# Tuning a minibinder against a DUF3013 domain-containing protein

Target, a DUF3013 domain-containing protein: MATYGFLDILEEELDKNFPFDFEISWDKRNHAVEVSFLLEAQNAAGVEMVDEDGEVSSDDILFEEAVLFYNPAKSTVNEEDYLTVIPYLPKKGFSREFLAYFALFLKDTAEVGLDVLMDFLEDPEAEEFVMEWNQEVFEEGKIGLEKGEFYPYPRY

Starting binder: QELDPRIVFIDDDDDEEAIEEYIRLIRAAKDPEEKRRLQAAYVRFLKRRKRRQRQREAADEAAQ

Computed backbone of the complex, before any changes:
């Protein structure tokens, strides 16, 4: 049933378990799959913010973050651009259990990130908001996962 | 069978037209929820475009 390999499963598990606005972008040329999501925070203090176009605004804040699934043999990856990067093996891919775990871990990460973002927006001393990915905890949670069917990187 | 609407393909050739279209749609939106969705889509598009540009620059350096 997974016509697009682990992309279909990734979408299903994010749709099920991840409550934030997300989009999956498939970069066939770079052999990469990007999950992007948005945090939306109320600008209750009416603090003027400079948007990406240089315009000043006191509207609610949209903060975008992304995770990249990449092929170590083929992809070019600029790790600084992503919350985290996750290697895949094209023929093996990922299990549904792993992708469900990823979606739940991302949910927890994004929920903490939203709380920190809201605190940042209310703190006049704060200079920068950066979302944190706890790789050590992520790796630890993978150890106990059941391993059912694996879904490969899509062929096209 | 069609891809889920939350899975998109990256298409490099139409970025300038896409930018103009997003701006037009955002300015024309009267429903606050629709305007917010369009702004979200535009933020994602711009961030993805910047990441793709940096990825291409890194690939060019690695090829030297």
């Amino acid at each position: 049933m997974a016509t697009y390999g682990f992309l279909d499963i990734l979408e299903e598990e994010l749709d099920k378990n991840f409550p934030f606005d997300f989009e999956i972008s498939w970069d066939k040329r770079n052999h990469a799959v990007e999950v992007s999501f948005l945090l939306e925070a109320q600008n209750a203090a009416g603090v003027e913010m400079v948007d990406e176009d240089g315009e000043v605004s006191s509207d609610d804040i949209l903060f975008e973050e992304a995770v990249l699934f990449y092929n170590p043999a083929k992809s070019t990856v600029n790790e600084e651009d992503y919350l985290t990067v996750i290697p895949y093996l094209p023929k093996k891919g990922f299990s549904r259990e792993f992708l469900a775990y990823f979606a739940l871990f991302l949910k927890d990460t994004a929920e903490v990130g939203l709380d920190v973002l809201m605190d940042f927006l209310e703190d006049p001393e704060a200079e920068e908001f950066v979302m944190e990915w706890n790789q050590e905890v992520f790796e630890e949670g993978k150890i106990g996962l059941e391993k059912g069917e694996f879904y490969p990187y899509p062929r096209y | 069978q069609e891809l889920d609407p939350r899975i998109v393909f990256i298409d490099d050739d139409d970025d300038e037209e896409a930018i103009e279209e997003y701006i037009r749609l955002i300015r024309a939106a009267k429903d606050p929820e629709e305007k917010r969705r369009l702004q979200a889509a535009y933020v994602r598009f711009l961030k993805r475009r910047k990441r793709r540009q940096r990825q291409r620059e890194a690939a060019d350096e690695a090829a030297q």

All structures, and all calls on whether binding rose, fell or held, were computed rather than measured.

## 1. A40L+R44Q+R54Y

Judged against the starting baseline, A40L+R44Q+R54Y conferred greatly diminished predicted binding. Binder Arg44 had formed salt bridges with target Asp21 and Glu23, and binder Arg54 with target Asp81. Removing both charges opposite an acidic surface may have hurt, but the new complex could not be modelled reliably.

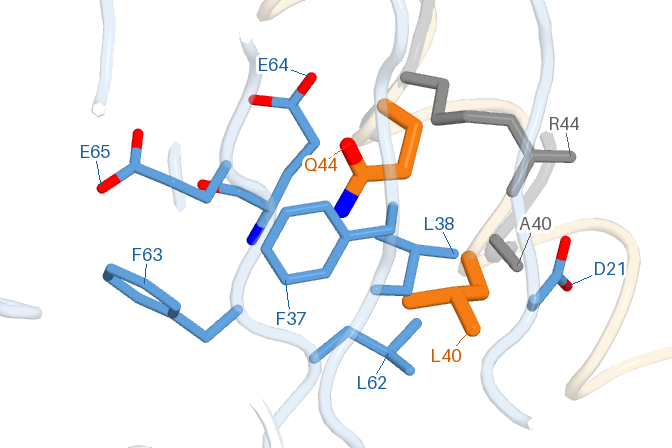
R44Q and A40L overlaid on the earlier pose near target Asp21, Leu38 and Leu62, with old side chains gray, new ones orange and target residues blue. Here and below, any dashes link polar atoms that lie close in one sampled model; some don't hold up in repeat predictions, and the text doesn't count them.

## 2. F9V+I10S+R54Q

With F9V+I10S+R54Q, the binder was predicted to bind less tightly. Binder Phe9 and Ile10, at the end of its strand, had covered target Ser25 through Lys28. Smaller side chains probably buried less of that stretch, and glutamine could not keep binder Arg54's salt bridge. No dependable pose emerged, and the baseline stood.

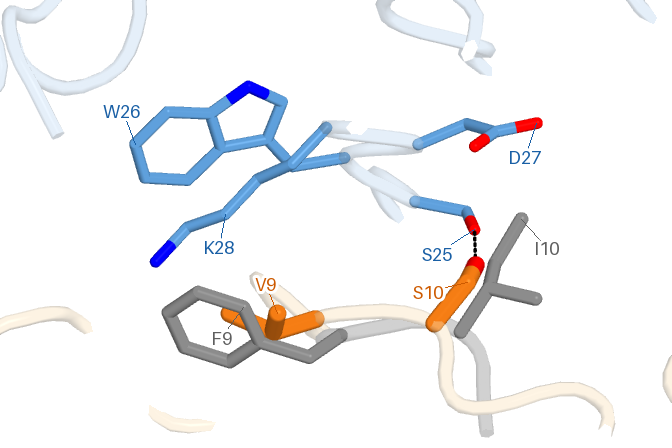
I10S and F9V beside target Ser25, Trp26, Asp27 and Lys28.

## 3. Q55N

Due to Q55N, the modelled interaction was reinforced. In the binder's second helix, Gln55 had rested against target Asn30 and Thr76. Asn55 lay against target Thr76 and Val77 and hydrogen-bonded to Tyr82 and the Asn78 backbone. Being one methylene shorter apparently positioned the amide better. This became the baseline.

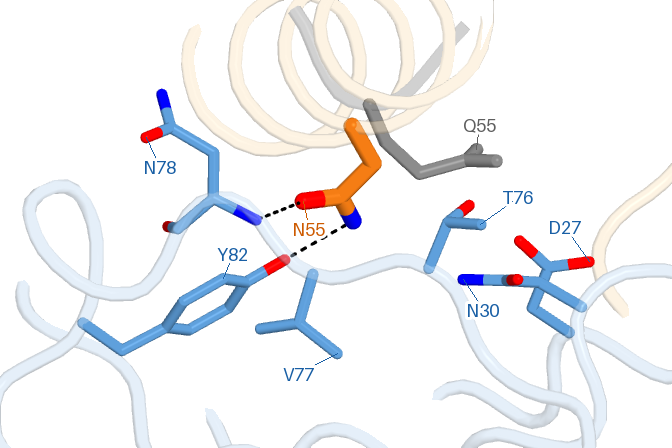
Q55N among target Asn30, Thr76, Val77, Asn78 and Tyr82.

## 4. R48I+R51L+N55S

For R48I+R51L+N55S, predicted affinity fell far below the baseline. Binder Arg48 had paired with target Glu23, and binder Arg51 with target Glu34 and Glu64. Hydrophobic replacements offer those carboxylates no partner, and serine may have missed binder Asn55's hydrogen bonds, though the pose was too uncertain to tell.

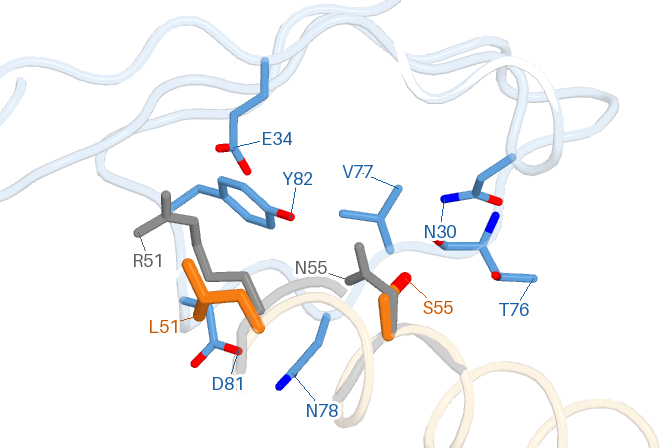
R51L and N55S overlaid on the earlier pose near target Glu34, Asn78 and Tyr82.

## 5. R6K+D12G+R51Q

Next came R6K+D12G+R51Q, and the result was a much looser predicted binder. Binder Arg6 and Asp12 had formed salt bridges with target Asp15 and Arg29, respectively. Lysine kept its charge, so neutralizing binder Asp12 and Arg51 was the likelier cause. There was no trustworthy structure to check.

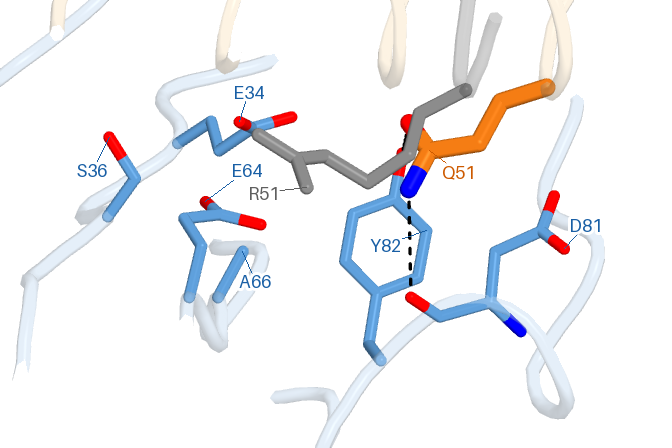
R51Q near target Glu34, Glu64, Asp81 and Tyr82.

## 6. I7V+A40M+N55S

Compared with the baseline, I7V+A40M+N55S gave weaker predicted binding. Binder Val7 kept isoleucine's contacts, and Met40 settled against target Asp21, Leu38 and Leu62. Binder Ser55 hydrogen-bonded to target Asn30 and the Thr76 backbone instead of Asn78 and Tyr82, plausibly a poor trade.

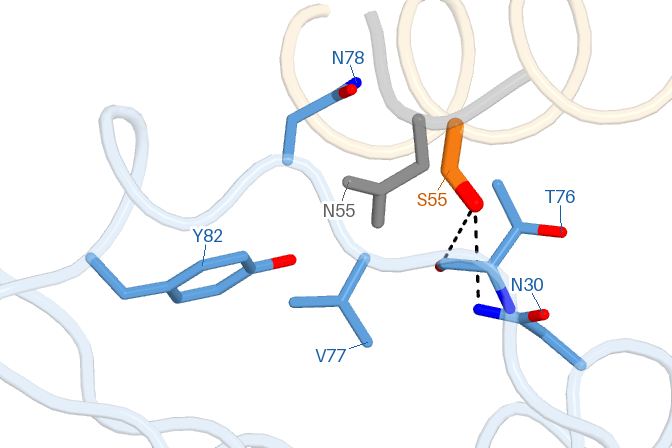
N55S with target Asn30, Thr76, Asn78 and Tyr82.

## 7. L3I+R6K+R56Y

With L3I+R6K+R56Y, the binder was computed to bind about as tightly. Binder position 3 lost contact with target Tyr4, and binder position 6 lost its salt bridge to target Asp15. Binder Tyr56, however, hydrogen-bonded to target Asp27 and removed a positive charge beside target Arg29. These effects may have cancelled, and none was carried forward.

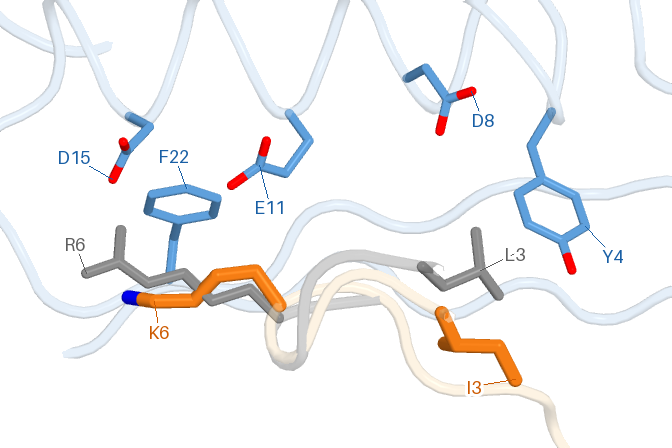
R6K and L3I near target Tyr4, Glu11 and Asp15.

## 8. R44N+K47Y+R56E

R44N+K47Y+R56E severely undermined the predicted interaction. Binder Arg44 had engaged target Asp21 and Glu23, while binder Lys47 lay against target Glu64. No reliable pose was found, but removing three positive charges and adding a negative one probably suited this acidic face badly.

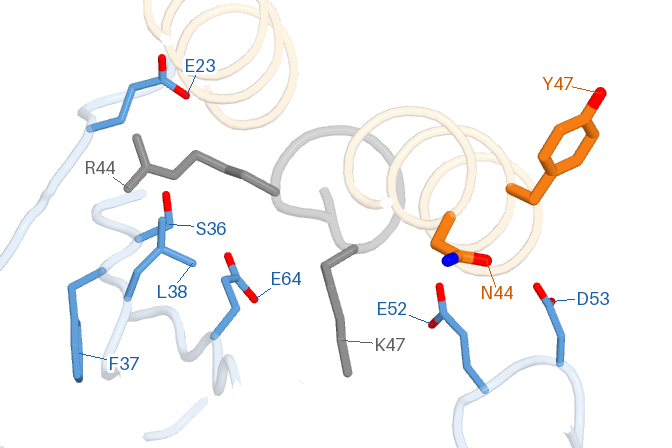
R44N and K47Y overlaid on the earlier pose near target Glu23, Leu38, Glu52 and Glu64.

## 9. I7K+R51S+R54L

For I7K+R51S+R54L, expected affinity dropped sharply. Binder Ile7 had sat against target Glu11 and Ile24, and the two arginines had paired with target Glu34, Glu64, Glu80 and Asp81. Both the strand and the helix may have lost their grip, although the variant could not be placed with confidence.

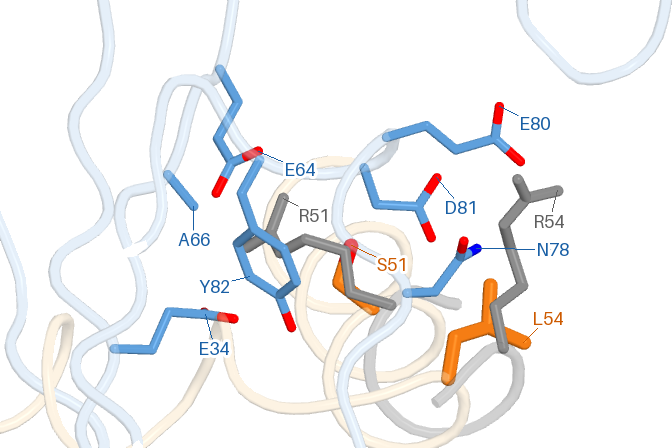
R51S and R54L overlaid on the earlier pose near target Glu34, Glu64, Glu80 and Asp81.

## 10. A40K+V43A+L46Y

The next design, A40K+V43A+L46Y, was predicted to be about as tight a binder as the baseline. Binder Lys40 reached along target Leu38 and Leu62 and formed a salt bridge with target Glu40. Binder Ala43 gave up most of valine's contact with target Leu62, perhaps offsetting that gain, while binder Tyr46 made no lasting contact. Design 3 remained the baseline.

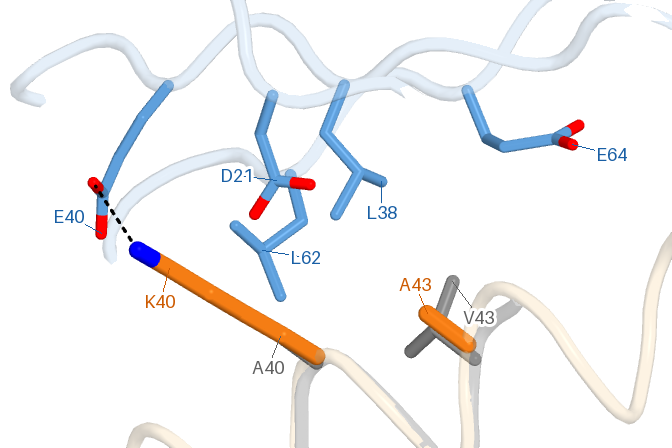
A40K and V43A beside target Leu38, Glu40 and Leu62.

## 11. Q1H+V8S+N55Q

Against the baseline, Q1H+V8S+N55Q conferred diminished computed binding. Binder position 1 contributed little contact either way. Binder Ser8 kept the strand pairing and added hydrogen bonds to target Glu23 and Ser25. Restoring binder Gln55 removed the bonds to target Asn78 and Tyr82, a likely cause given design 3.

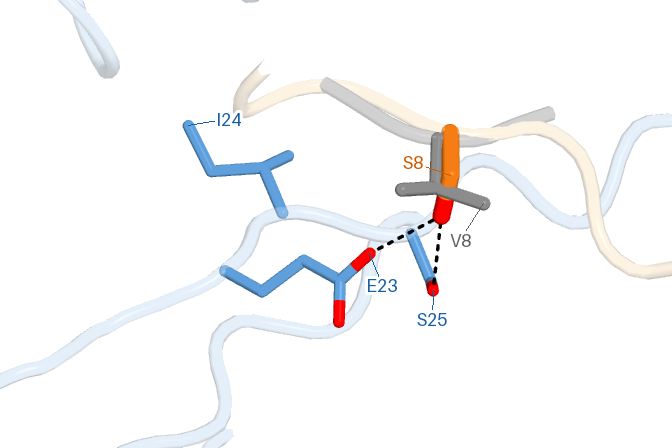
V8S alongside target Glu23, Ile24 and Ser25.

## 12. I7T+D12F+N55A

With I7T+D12F+N55A, the modelled binder held on less tightly. Its Thr7 and Phe12 made no persistent contacts, giving up target Glu11, Ile24 and Arg29, and its Ala55 had no side chain able to hydrogen-bond. Binder Ile10 also lost its backbone bond to target Trp26, suggesting that the strand pairing frayed.

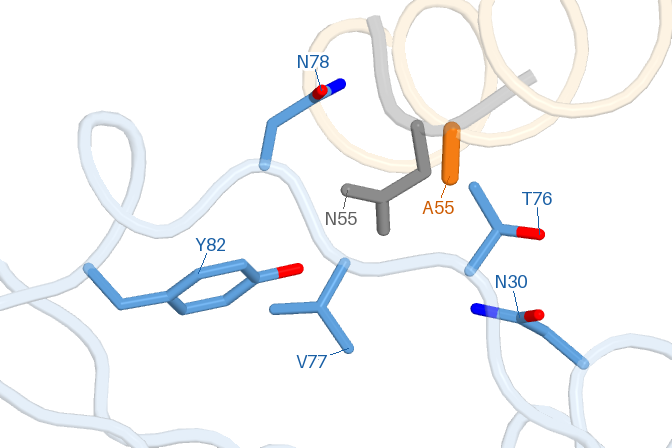
N55A near target Asn30, Thr76, Asn78 and Tyr82.

## 13. R6K+I10V+V43F

Due to R6K+I10V+V43F, the predicted interaction was greatly reinforced. Binder Val43 had touched only target Leu62, whereas Phe43 spread across target Leu38, Leu62 and Glu64. Binder Lys6 kept the salt bridge to target Asp15 and contacted Phe22, while binder Val10 kept the backbone bond to target Trp26. Binder Arg56 also gained a salt bridge to target Asp27.

An aromatic ring covering two leucines is an appealing explanation, but no design isolated it. All three substitutions entered the baseline.

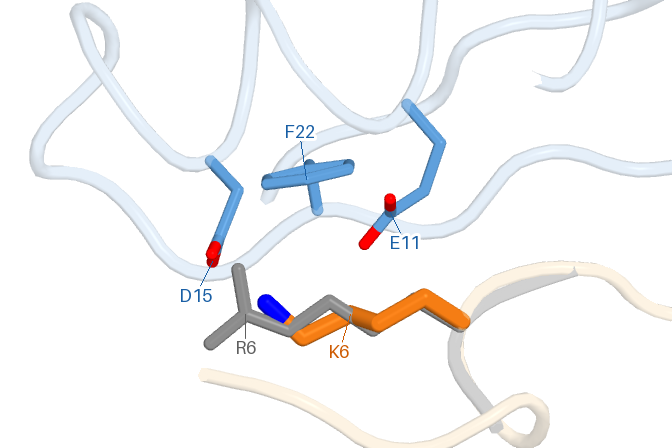
R6K with target Glu11, Asp15 and Phe22.

## 14. P5A+F9E+R56Y

For P5A+F9E+R56Y, predicted affinity was below the new baseline. Binder position 5 had no steady contact before or after. Binder Glu9 hydrogen-bonded to target Tyr4 and paired with Lys28, but perhaps could not replace a ring lying against target Tyr4 and Trp26. Binder Tyr56 swapped the recently gained salt bridge to target Asp27 for a hydrogen bond, a cost absent in design 7.

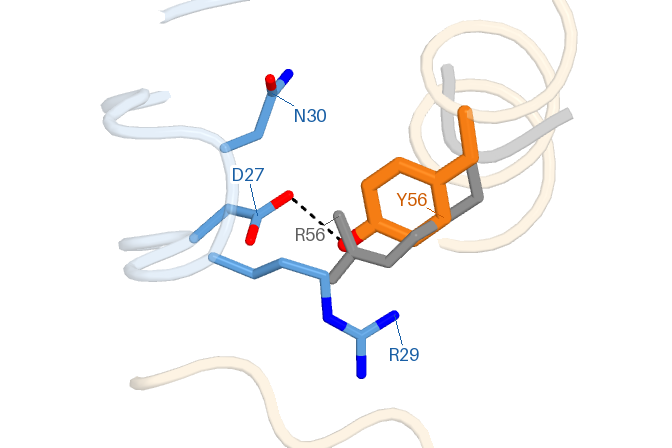
R56Y beside target Asp27, Arg29 and Asn30.

## 15. K50I+R52W+R54K

Evaluating K50I+R52W+R54K gave a looser predicted binder. Binder Ile50 made no lasting contact, and Trp52 lay across target Ser25, Asp27 and Glu34. Binder Lys54, though positive, lost arginine's salt bridges to target Glu80 and Asp81. Binder Val10 also came away from target Trp26 and Asp27, possibly crowded out by the new indole.

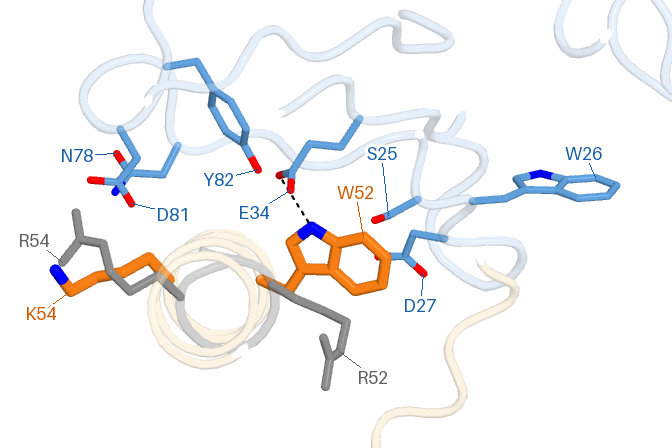
R54K and R52W near target Ser25, Asp27, Glu34, Asn78 and Asp81.

## 16. A40K+R44M+A58L

Judged against design 13, A40K+R44M+A58L conferred improved predicted binding. Binder Lys40 again paired with target Glu40, and binder Leu58 leaned on target Thr76 and Asn78, which alanine had only grazed. Binder Met44 exchanged salt bridges for contact with target Ser36, Phe37 and Leu38.

Arginine was therefore dispensable here. Methionine may have supplied nonpolar contact that the amides in designs 1 and 8 could not, though the accompanying substitutions also differed. All three were kept.

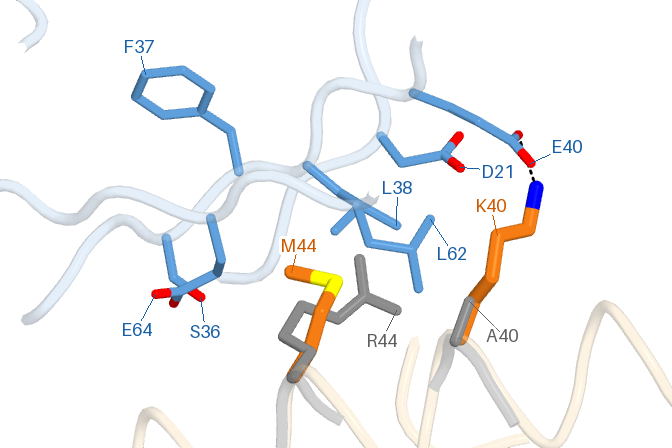
R44M and A40K near target Ser36, Phe37, Leu38, Glu40 and Leu62.

## What the target wants

Design 16 was the best overall, carrying R6K+I10V+A40K+V43F+R44M+Q55N+A58L, with predicted binding far better than the start.

Final binder: QELDPKIVFVDDDDDEEAIEEYIRLIRAAKDPEEKRRLQKAYFMFLKRRKRRQRNRELADEAAQ

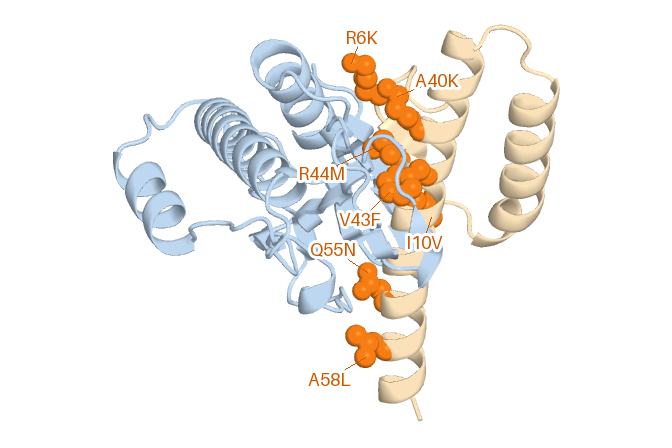
The final complex, with the target pale blue, the binder pale orange and side chains that differ from the start as orange spheres.

The predictions favor a binder strand whose positions 6, 8 and 10 pair with the backbone of target Ile24 and Trp26. They prefer nonpolar binder residues at 7 to 10, including aromatic Phe9, flanked by a positive residue at 6 for target Asp15 and an aspartate at 12 for target Arg29.

On the binder's second helix, they favor covering the target's Leu38 and Leu62 patch with Phe43, Met44 and the long chain of Lys40. Further along, they favor arginines at 48, 51 and 54 facing target carboxylates, and leucine at 58. Binder Asn55, a short amide reaching target Asn78 and Tyr82, was the only gain tested alone.

They argue against stripping those arginines, making the strand polar, disturbing its pairing or replacing Asn55. Every design lacking binder Arg51 fared far worse, although each also carried other substitutions.